Reading an interface: a small binder on copper resistance protein CopC

Target, copper resistance protein CopC: MLTQIDYLVRANEVWRESFAVQSGDPPEAVDLTGSAFRAQLRSSEGALLVVLDASTGNGRLQISDPPTDGMVSWNVPVSVLQNLEPGDYVYDVVWTDAGGVPDTIMAGVVTIERGITR
Starting design, a 94-residue minibinder: GSLYLLPSVPAPGDPDLERDLEALAEELRRALAGEPEVLAVDARLAVSGDRATVVIPIRLRDDASPEDFRRVYRRAQEEFRAFMERRRERRARR

In silico complex, binder last:
């Protein structure tokens, strides 16, 4: 299920924010064992160039232990964020389950700011 | 940082859901009132076509630890699940 979420990210601090994948009625946490996540941010103008690639493969998205909690965190270091120009970026997050089935679960805008304290 | 609960719930054709989400948000704020790391809690509906997802944004202090996130998450998930169970039971009695 695609959900729109917008982030405000300050480039002078680590981007560490979490989301939890749930399903069912009543809602229960999804077991993320064997899952992978990937997200790309692109300029909202022109929308052609990836400026940030985050995934469980590069540690910029991390499935929290235990994976049965369904919890995922962004973890993007300052050294990466400081290379991005301030502005608005479009993004989505793709969850690939243990069976290899992809699902885009989240999309929106990431606004990058330069933070006041450096 | 922020914590988003992304439950997938069936909600099409339920005109009371937006009212119920305001009640949910208040119940979550009360349940998390003792958590000093929590700055804000809301609940809103994300609609796509004939399907809907409840989104629960929780904003935490920037210095919140991973342990703080897990504690807040578990409390919020328990309250959300309980709220939806009570709502389902109330609707079955109408």
């Amino acid at each position: 299920m695609l959900t729109q979420i917008d982030y405000l990210v300050r480039a002078n601090e680590v981007w560490r924010e979490s989301f939890a994948v749930q399903s069912g009625d009543p809602p229960e946490a999804v077991d993320l064992t064997g899952s992978a996540f990937r997200a790309q941010l692109r300029s909202s103008e022109g929308a052609l160039l990836v400026v940030l690639d985050a995934s469980t493969g590069n540690g910029r998205l991390q499935i929290s232990d235990p994976p049965t909690d369904g919890m995922v965190s962004w973890n993007v270091p300052v050294s990466v964020l400081q290379n991005l120009e301030p502005g608005d970026y479009v993004y989505d997050v793709v969850w690939t389950d243990a069976g290899g089935v992809p699902d885009t679960i989240m999309a929106g805008v990431v606004t990058i700011e330069r933070g006041i304290t450096r | 940082g922020s914590l988003y609960l992304l439950p997938s719930v069936p909600a099409p054709g339920d005109p009371d859901l937006e009212r119920d989400l305001e009640a949910l948000a208040e119940e979550l704020r009360r349940a998390l009132a003792g958590e000093p790391e929590v700055l804000a809690v809301d609940a809103r509906l994300a609609v796509s076509g004939d399907r809907a997802t409840v989104v629960i944004p929780i904003r935490l202090r920037d210095d919140a630890s991973p342990e703080d996130f897990r504690r807040v998450y578990r409390r919020a998930q328990e309250e959300f699940r309980a709220f939806m169970e009570r709502r389902r039971e109330r609707r079955a009695r109408r």

The site on the target has three parts: the strand from Arg16 to Gln22, the loop that follows it from Ser23 to Val30, and a neighbouring patch around Asp69 and Met71. The target's first few residues, Met1 to Asp6, lie close by. The binder met this surface mainly with two elements. Its first strand, residues 2 to 7, ran beside the target strand and shared backbone hydrogen bonds with Ser18 and Ala20. Its second helix lay across the loop and the Asp69 patch, where binder Arg74, Arg81 and Arg88 formed salt bridges with target Asp69, Glu28 and Asp25.

Everything below, structures and outcomes alike, was computed by a predictive model and not measured at the bench. In each design, one or two mutations were made to the parent, meaning the best design so far.

The first design carried leucine 3 to serine, in the binder's first strand. It was predicted to bind far worse than the parent, which stayed as it was. Leu3 had rested on target Ser18; with serine there, the model no longer placed the binder with confidence. A likely reason is that serine is too small and polar to replace leucine's nonpolar packing.

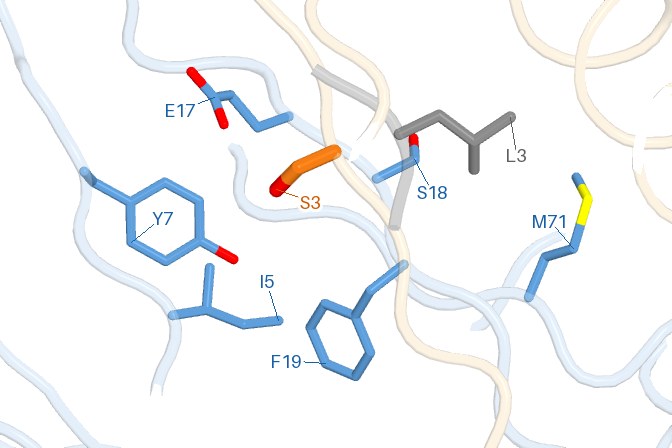
Leucine 3 to serine near target Ser18, Phe19 and Met71, with the old side chain in gray, the new one in orange and the target's residues in blue. Dashes in these pictures mark polar contacts in a single prediction; some don't hold up in repeat predictions, and the text doesn't count them.

The next design paired leucine 3 to lysine with serine 8 to glutamine, in the loop after the strand. It was predicted to bind worse, so the parent was kept. Leu3's packing on Ser18 could no longer be read from a trustworthy pose, and Ser8 had only grazed Gln22 and Gly24. Lysine's charge probably suited Leu3's place poorly, but the pair leaves each share unknown.

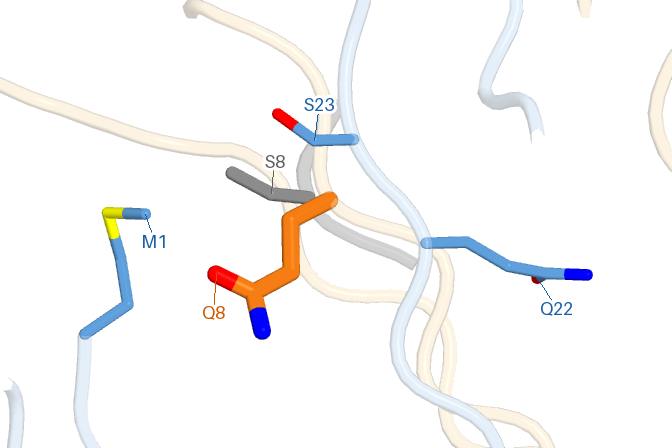
Serine 8 to glutamine, with target Met1, Gln22 and Ser23.

Leucine 6 to serine, on the first strand, was then combined with arginine 81 to glutamate, on the second helix. Together they were predicted to impair binding severely, and the parent did not change. Leu6 had packed on target Ile5 and shared backbone hydrogen bonds with Ala20, while Arg81 had packed on Pro26 and bridged to Glu28. The new pose was not reliable. Glutamate would set a negative charge near Glu28, which may have contributed, though the serine could equally be to blame.

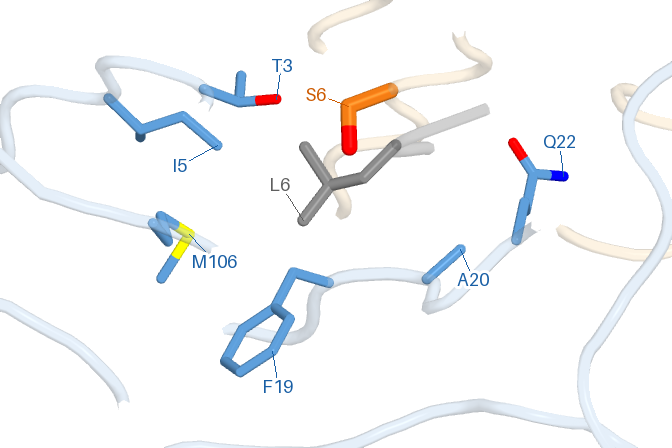
Leucine 6 to serine, with target Ile5, Phe19, Ala20 and Met106.

Leucine 6 to tryptophan came alone. This design was predicted to bind about as well as the parent, and it was not carried forward. Trp6 packed on Thr3, Ile5, Phe19, Ile105 and Met106, but the backbone pairing with Ala20 was no longer seen. The wide, mostly nonpolar ring may have made up for that loss.

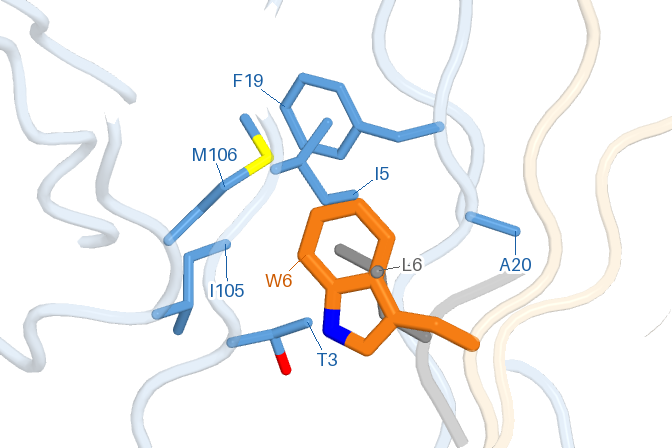
Leucine 6 to tryptophan, with target Thr3, Ile5, Phe19, Ile105 and Met106.

Leucine 5 to asparagine was also a single mutation in the strand. It was predicted to bind far worse, and the parent stood. Leu5 had made only slight contact with Ala20 and Gln22, so its contacts do not account for so large a drop. The confident pose was lost all the same.

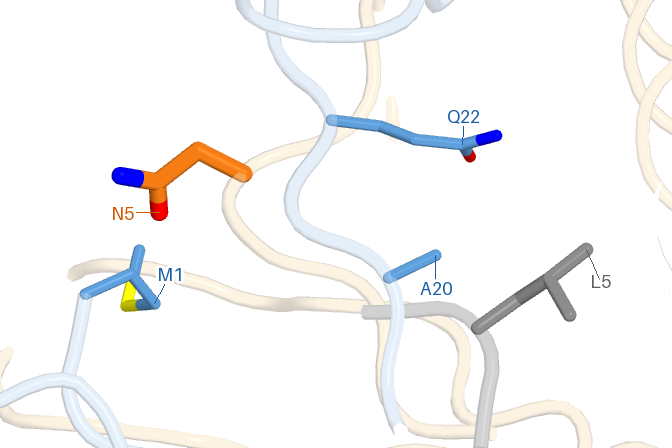
Leucine 5 to asparagine, laid onto the earlier design's pose, with target Met1, Ala20 and Gln22.

Leucine 3 to glutamine and leucine 6 to valine were made together. The design was predicted to bind far worse than the parent, which was retained. Again the binder had no dependable placement, so neither Leu3's packing on Ser18 nor Leu6's on Ile5 could be traced. Both mutations removed nonpolar bulk, a plausible cause, but the design cannot say which mattered more.

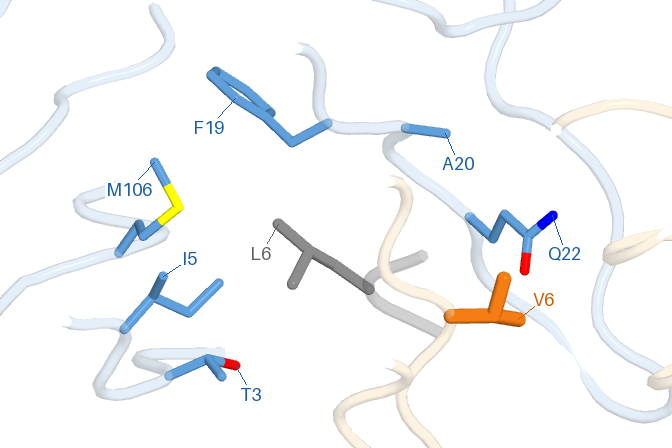
Leucine 6 to valine, laid onto the earlier design's pose, with target Ile5, Phe19, Ala20 and Met106.

Alanine 11 to proline, in the loop after the strand, was joined to phenylalanine 69 to tyrosine, near the start of the second helix. The pair was predicted to improve binding, and this design became the new parent. Residue 11 had no steady contact with the target before or after, and residue 69 packed on Ser18 in both forms. The contacts therefore do not explain the gain, and neither mutation can claim it.

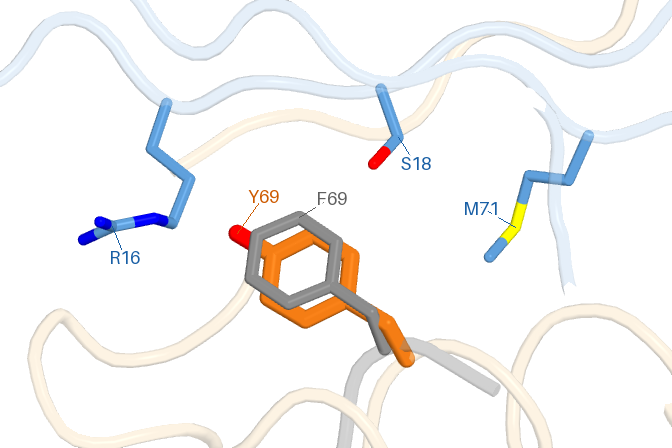
Phenylalanine 69 to tyrosine, with target Arg16, Ser18 and Met71.

On this new parent, tyrosine 4 to tryptophan was made with leucine 5 to methionine. The result was predicted to bind worse and was set aside. Trp4 kept Tyr4's packing on Ile5 and Phe19 and its backbone bonds to Ser18 and Ala20, and residue 5 still just grazed Ala20 and Gln22. Binder Gln77 even gained a hydrogen bond to Gln22. Nothing in these contacts accounts for the decline.

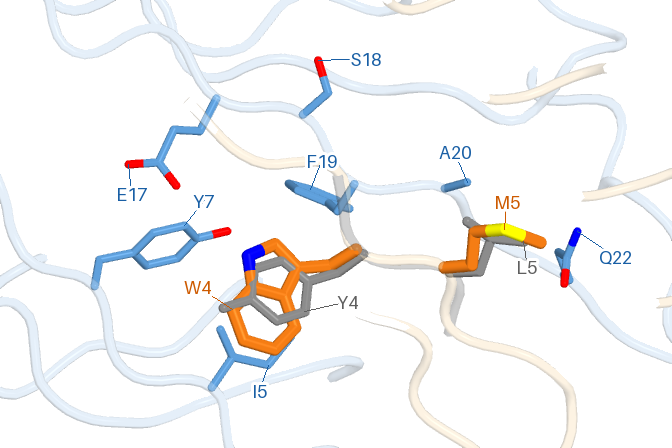
Tyrosine 4 to tryptophan and leucine 5 to methionine, with target Ile5, Ser18, Phe19, Ala20 and Gln22.

Leucine 3 to asparagine and serine 8 to asparagine followed as a pair. They were predicted to impair binding heavily, leaving the parent in place. Leu3 had packed on Ser18, and Ser8 had sat at the margin near Met1, Gln22 and Gly24; no confident arrangement replaced these. Losing a nonpolar side chain at position 3 is a reasonable suspect, though the second mutation clouds the case.

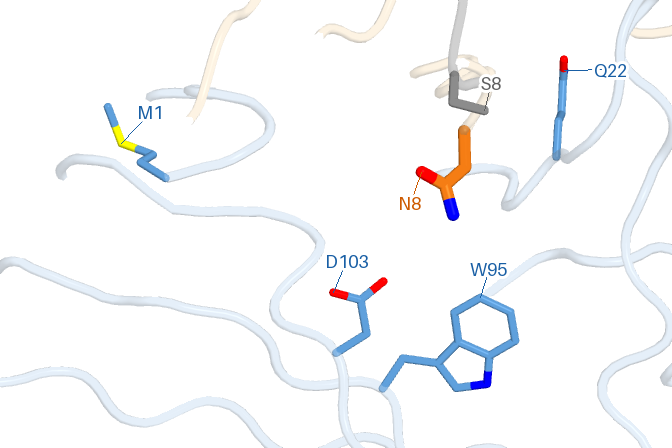
Serine 8 to asparagine, with target Met1, Gln22, Trp95 and Asp103.

Leucine 6 to aspartate was tested by itself. The design was predicted to bind far worse, and the parent held. In this parent Leu6 packed on Phe19 and paired with Ala20 through the backbone, and the model could not settle the aspartate version against the target. A negative charge probably sits badly beside an aromatic, nonpolar residue such as Phe19.

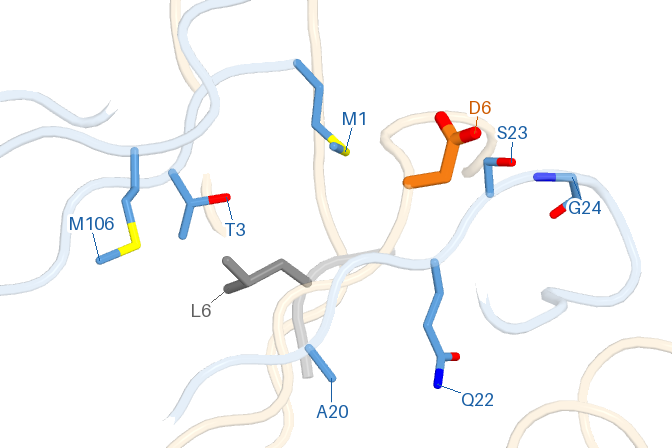
Leucine 6 to aspartate, laid onto the earlier design's pose, with target Thr3, Ala20, Gln22 and Met106.

Serine 2 to arginine, at the strand's beginning, was combined with phenylalanine 80 to serine, midway along the second helix. The design was predicted to bind far worse than the parent and was dropped. Arg2 kept the backbone pairing with Ser18 and packed on Glu17. Ser80, however, had no steady contact where Phe80 had packed on Pro27. That lost nonpolar contact may explain the fall, but the two mutations were never separated.

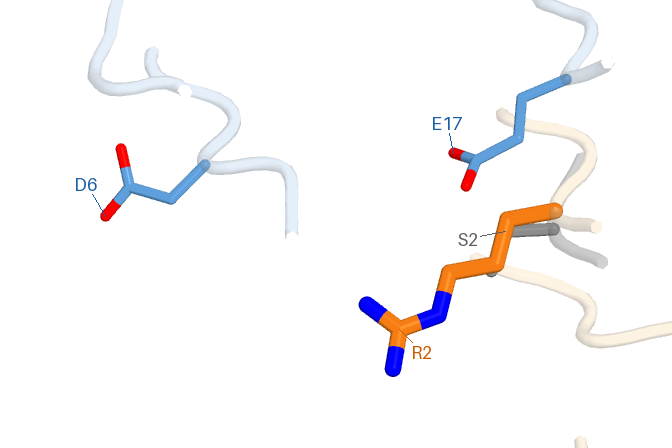
Serine 2 to arginine, with target Asp6 and Glu17.

Leucine 6 to tyrosine was made alongside arginine 81 to lysine. Binding was predicted to be worse, and the parent was unchanged. Lys81 kept the packing on Pro26 and Glu28 and the salt bridge with Glu28. At position 6, packing on Phe19 disappeared and the backbone pairing moved from Ala20 to Gln22. The contacts thus point towards tyrosine 6, without proving it.

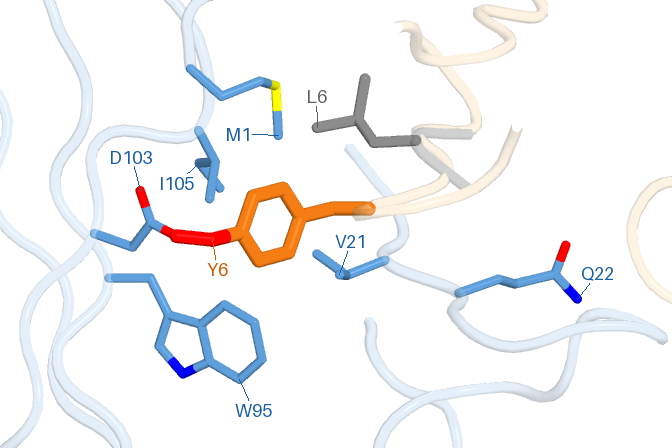
Leucine 6 to tyrosine, with the old binder laid onto the new pose and target Val21, Gln22, Trp95 and Ile105.

Valine 9 to aspartate was a single mutation in the loop after the strand. It was predicted to improve binding greatly, and the design became the parent. Val9 had no steady contact, whereas the side chain of Asp9 formed hydrogen bonds with Ser23 and with the backbone of Gly24. Nearby, Leu6 gained backbone pairing with Gln22 and packing on Met106. A polar, charged side chain probably suits this exposed, hydrogen-bonding loop better than valine does.

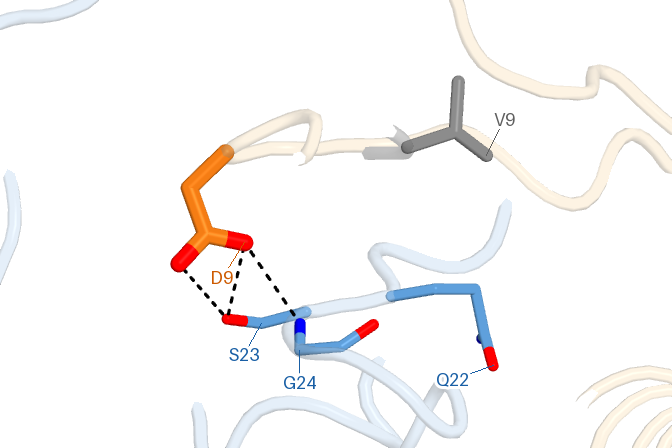
Valine 9 to aspartate, with the old binder laid onto the new pose and target Gln22, Ser23 and Gly24.

Alanine 46 to phenylalanine and valine 47 to phenylalanine, both in the third strand, came next. The design was predicted to bind about as well as the parent, which was kept. Phe46 packed on Thr3 and Gln4, but Phe47 found no steady contact. Meanwhile Leu6 lost its packing on Thr3, and Arg44 lost its hydrogen bond to the backbone of Gln4. The gains and losses may roughly have cancelled.

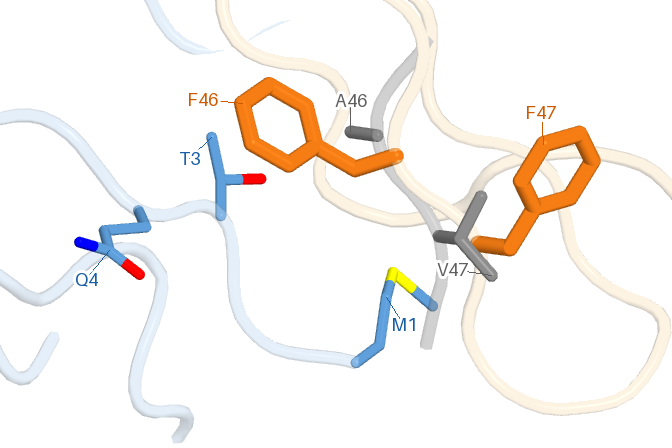
Alanine 46 to phenylalanine and valine 47 to phenylalanine, with target Met1, Thr3 and Gln4.

Serine 2 to valine was paired with glutamate 85 to aspartate, late in the second helix. Together they were predicted to bind far worse, so the parent remained. Residue 85 packed on Pro26 either way. Ser2 had bonded to Glu17 through both its backbone and its side chain, and Val2 kept only the backbone pairing with Ser18. Valine's side chain cannot form hydrogen bonds, which is a likely part of the loss.

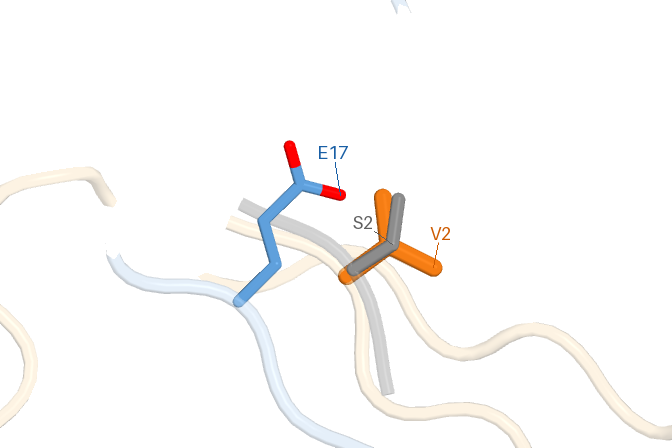
Serine 2 to valine, with target Glu17.

Proline 10 to leucine, in the loop, was joined to arginine 88 to lysine, towards the end of the second helix. The design was predicted to bind better and became the parent. Residue 10 packed on Met1 in both forms. Lys88 kept the hydrogen bond to the backbone of Asp25 and now packed on that residue too, while Tyr69 gained Met71 and Met84 gained Pro26. The closer fit may have helped, but credit cannot be divided between the mutations.

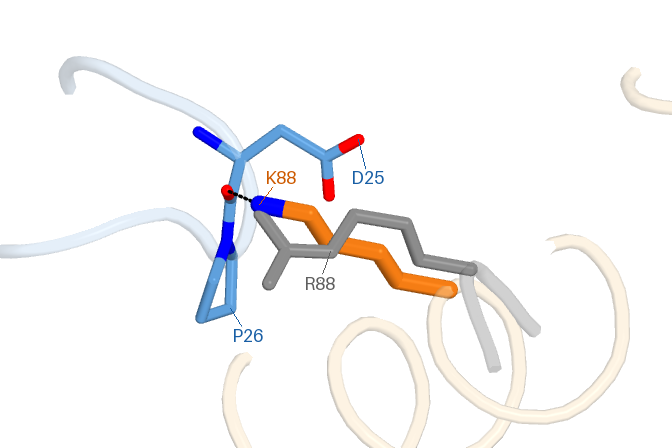
Arginine 88 to lysine, with target Asp25 and Pro26.

Leucine 3 to serine returned on this parent, together with tyrosine 69 to tryptophan. The design was predicted to bind far worse and was rejected. Ser3 made only marginal contact with Tyr7, Ser18 and Phe19. Trp69 held Ser18 and reached Arg16 but lost Met71. Serine 3 had done similar harm alone in the first design, so it is the likelier cause; tryptophan 69 remains unjudged.

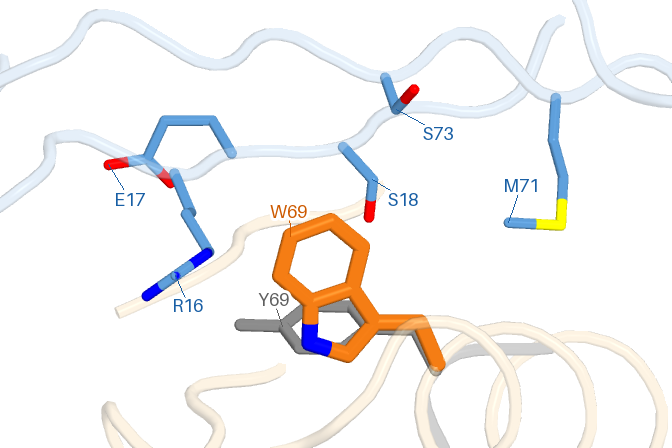
Tyrosine 69 to tryptophan, with target Arg16, Ser18 and Met71.

Valine 55 to lysine, in the fourth strand, was combined with arginine 74 to isoleucine, on the second helix. This was predicted to impair binding severely, and the parent stayed. Lys55 still packed on Thr3 and added a hydrogen bond to the backbone of Gln4. Ile74 touched nothing steadily, where Arg74 had bridged to Asp69. Arg70 took up a salt bridge with Asp69, yet the design still fell. Loss of the positive charge at position 74 is a fair suspicion, not an isolated effect.

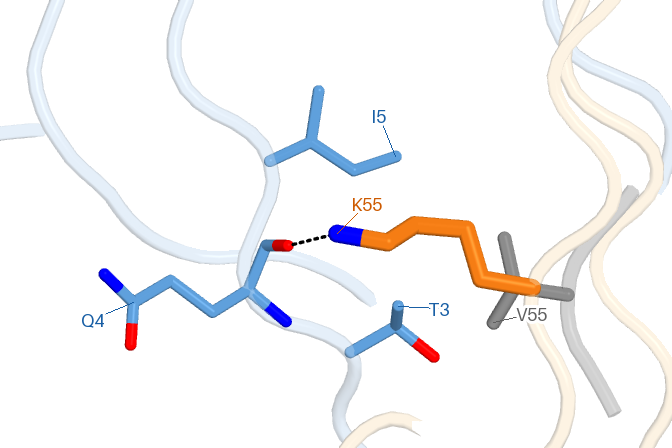
Valine 55 to lysine, with target Thr3, Gln4 and Ile5.

The best design overall was therefore the last parent, which differs from the start by valine 9 to aspartate, proline 10 to leucine, alanine 11 to proline, phenylalanine 69 to tyrosine and arginine 88 to lysine. It was predicted to bind far better than the starting design.

Best design: GSLYLLPSDLPPGDPDLERDLEALAEELRRALAGEPEVLAVDARLAVSGDRATVVIPIRLRDDASPEDYRRVYRRAQEEFRAFMERRKERRARR

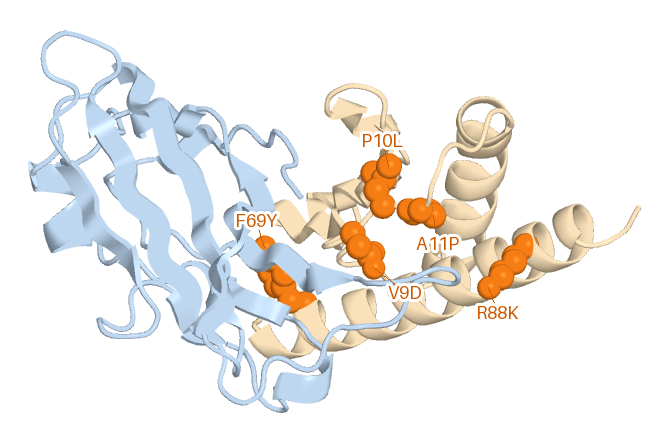
The whole final complex, with the target in pale blue, the binder in pale orange and the side chains that differ from the start as orange spheres.

What does this target want from a binder? The predictions favored a first strand that pairs with target residues 17 to 22 and keeps its leucines. Position 3 wants a nonpolar side chain against Ser18: serine failed there alone, and lysine, glutamine and asparagine all did poorly in pairs. Position 5 should stay leucine, since asparagine alone was heavily penalized. Position 6 wants nonpolar bulk near Phe19 and Met106. Tryptophan held even and aspartate failed alone, while serine, valine and tyrosine lost ground only in company. Serine at position 2, with its bonds to Glu17, looks worth keeping, though both replacements came with a second mutation.

In the loop, aspartate at position 9 is the clearest lesson, because it was tested alone and met Ser23 and Gly24 with hydrogen bonds. On the helix, the predictions favored positive side chains facing the target's acidic residues: arginine 74 at Asp69, arginine or lysine 81 at Glu28, and lysine 88 at Asp25. Phenylalanine 80 on Pro27 and tyrosine 69 on Ser18 and Met71 supply the nonpolar and aromatic contact between them. The helix lessons rest on paired mutations and deserve more doubt. Above all, the predictions advise against polar or charged replacements for the strand's leucines, and they give reason for caution about removing positive charge opposite Asp69 or Glu28.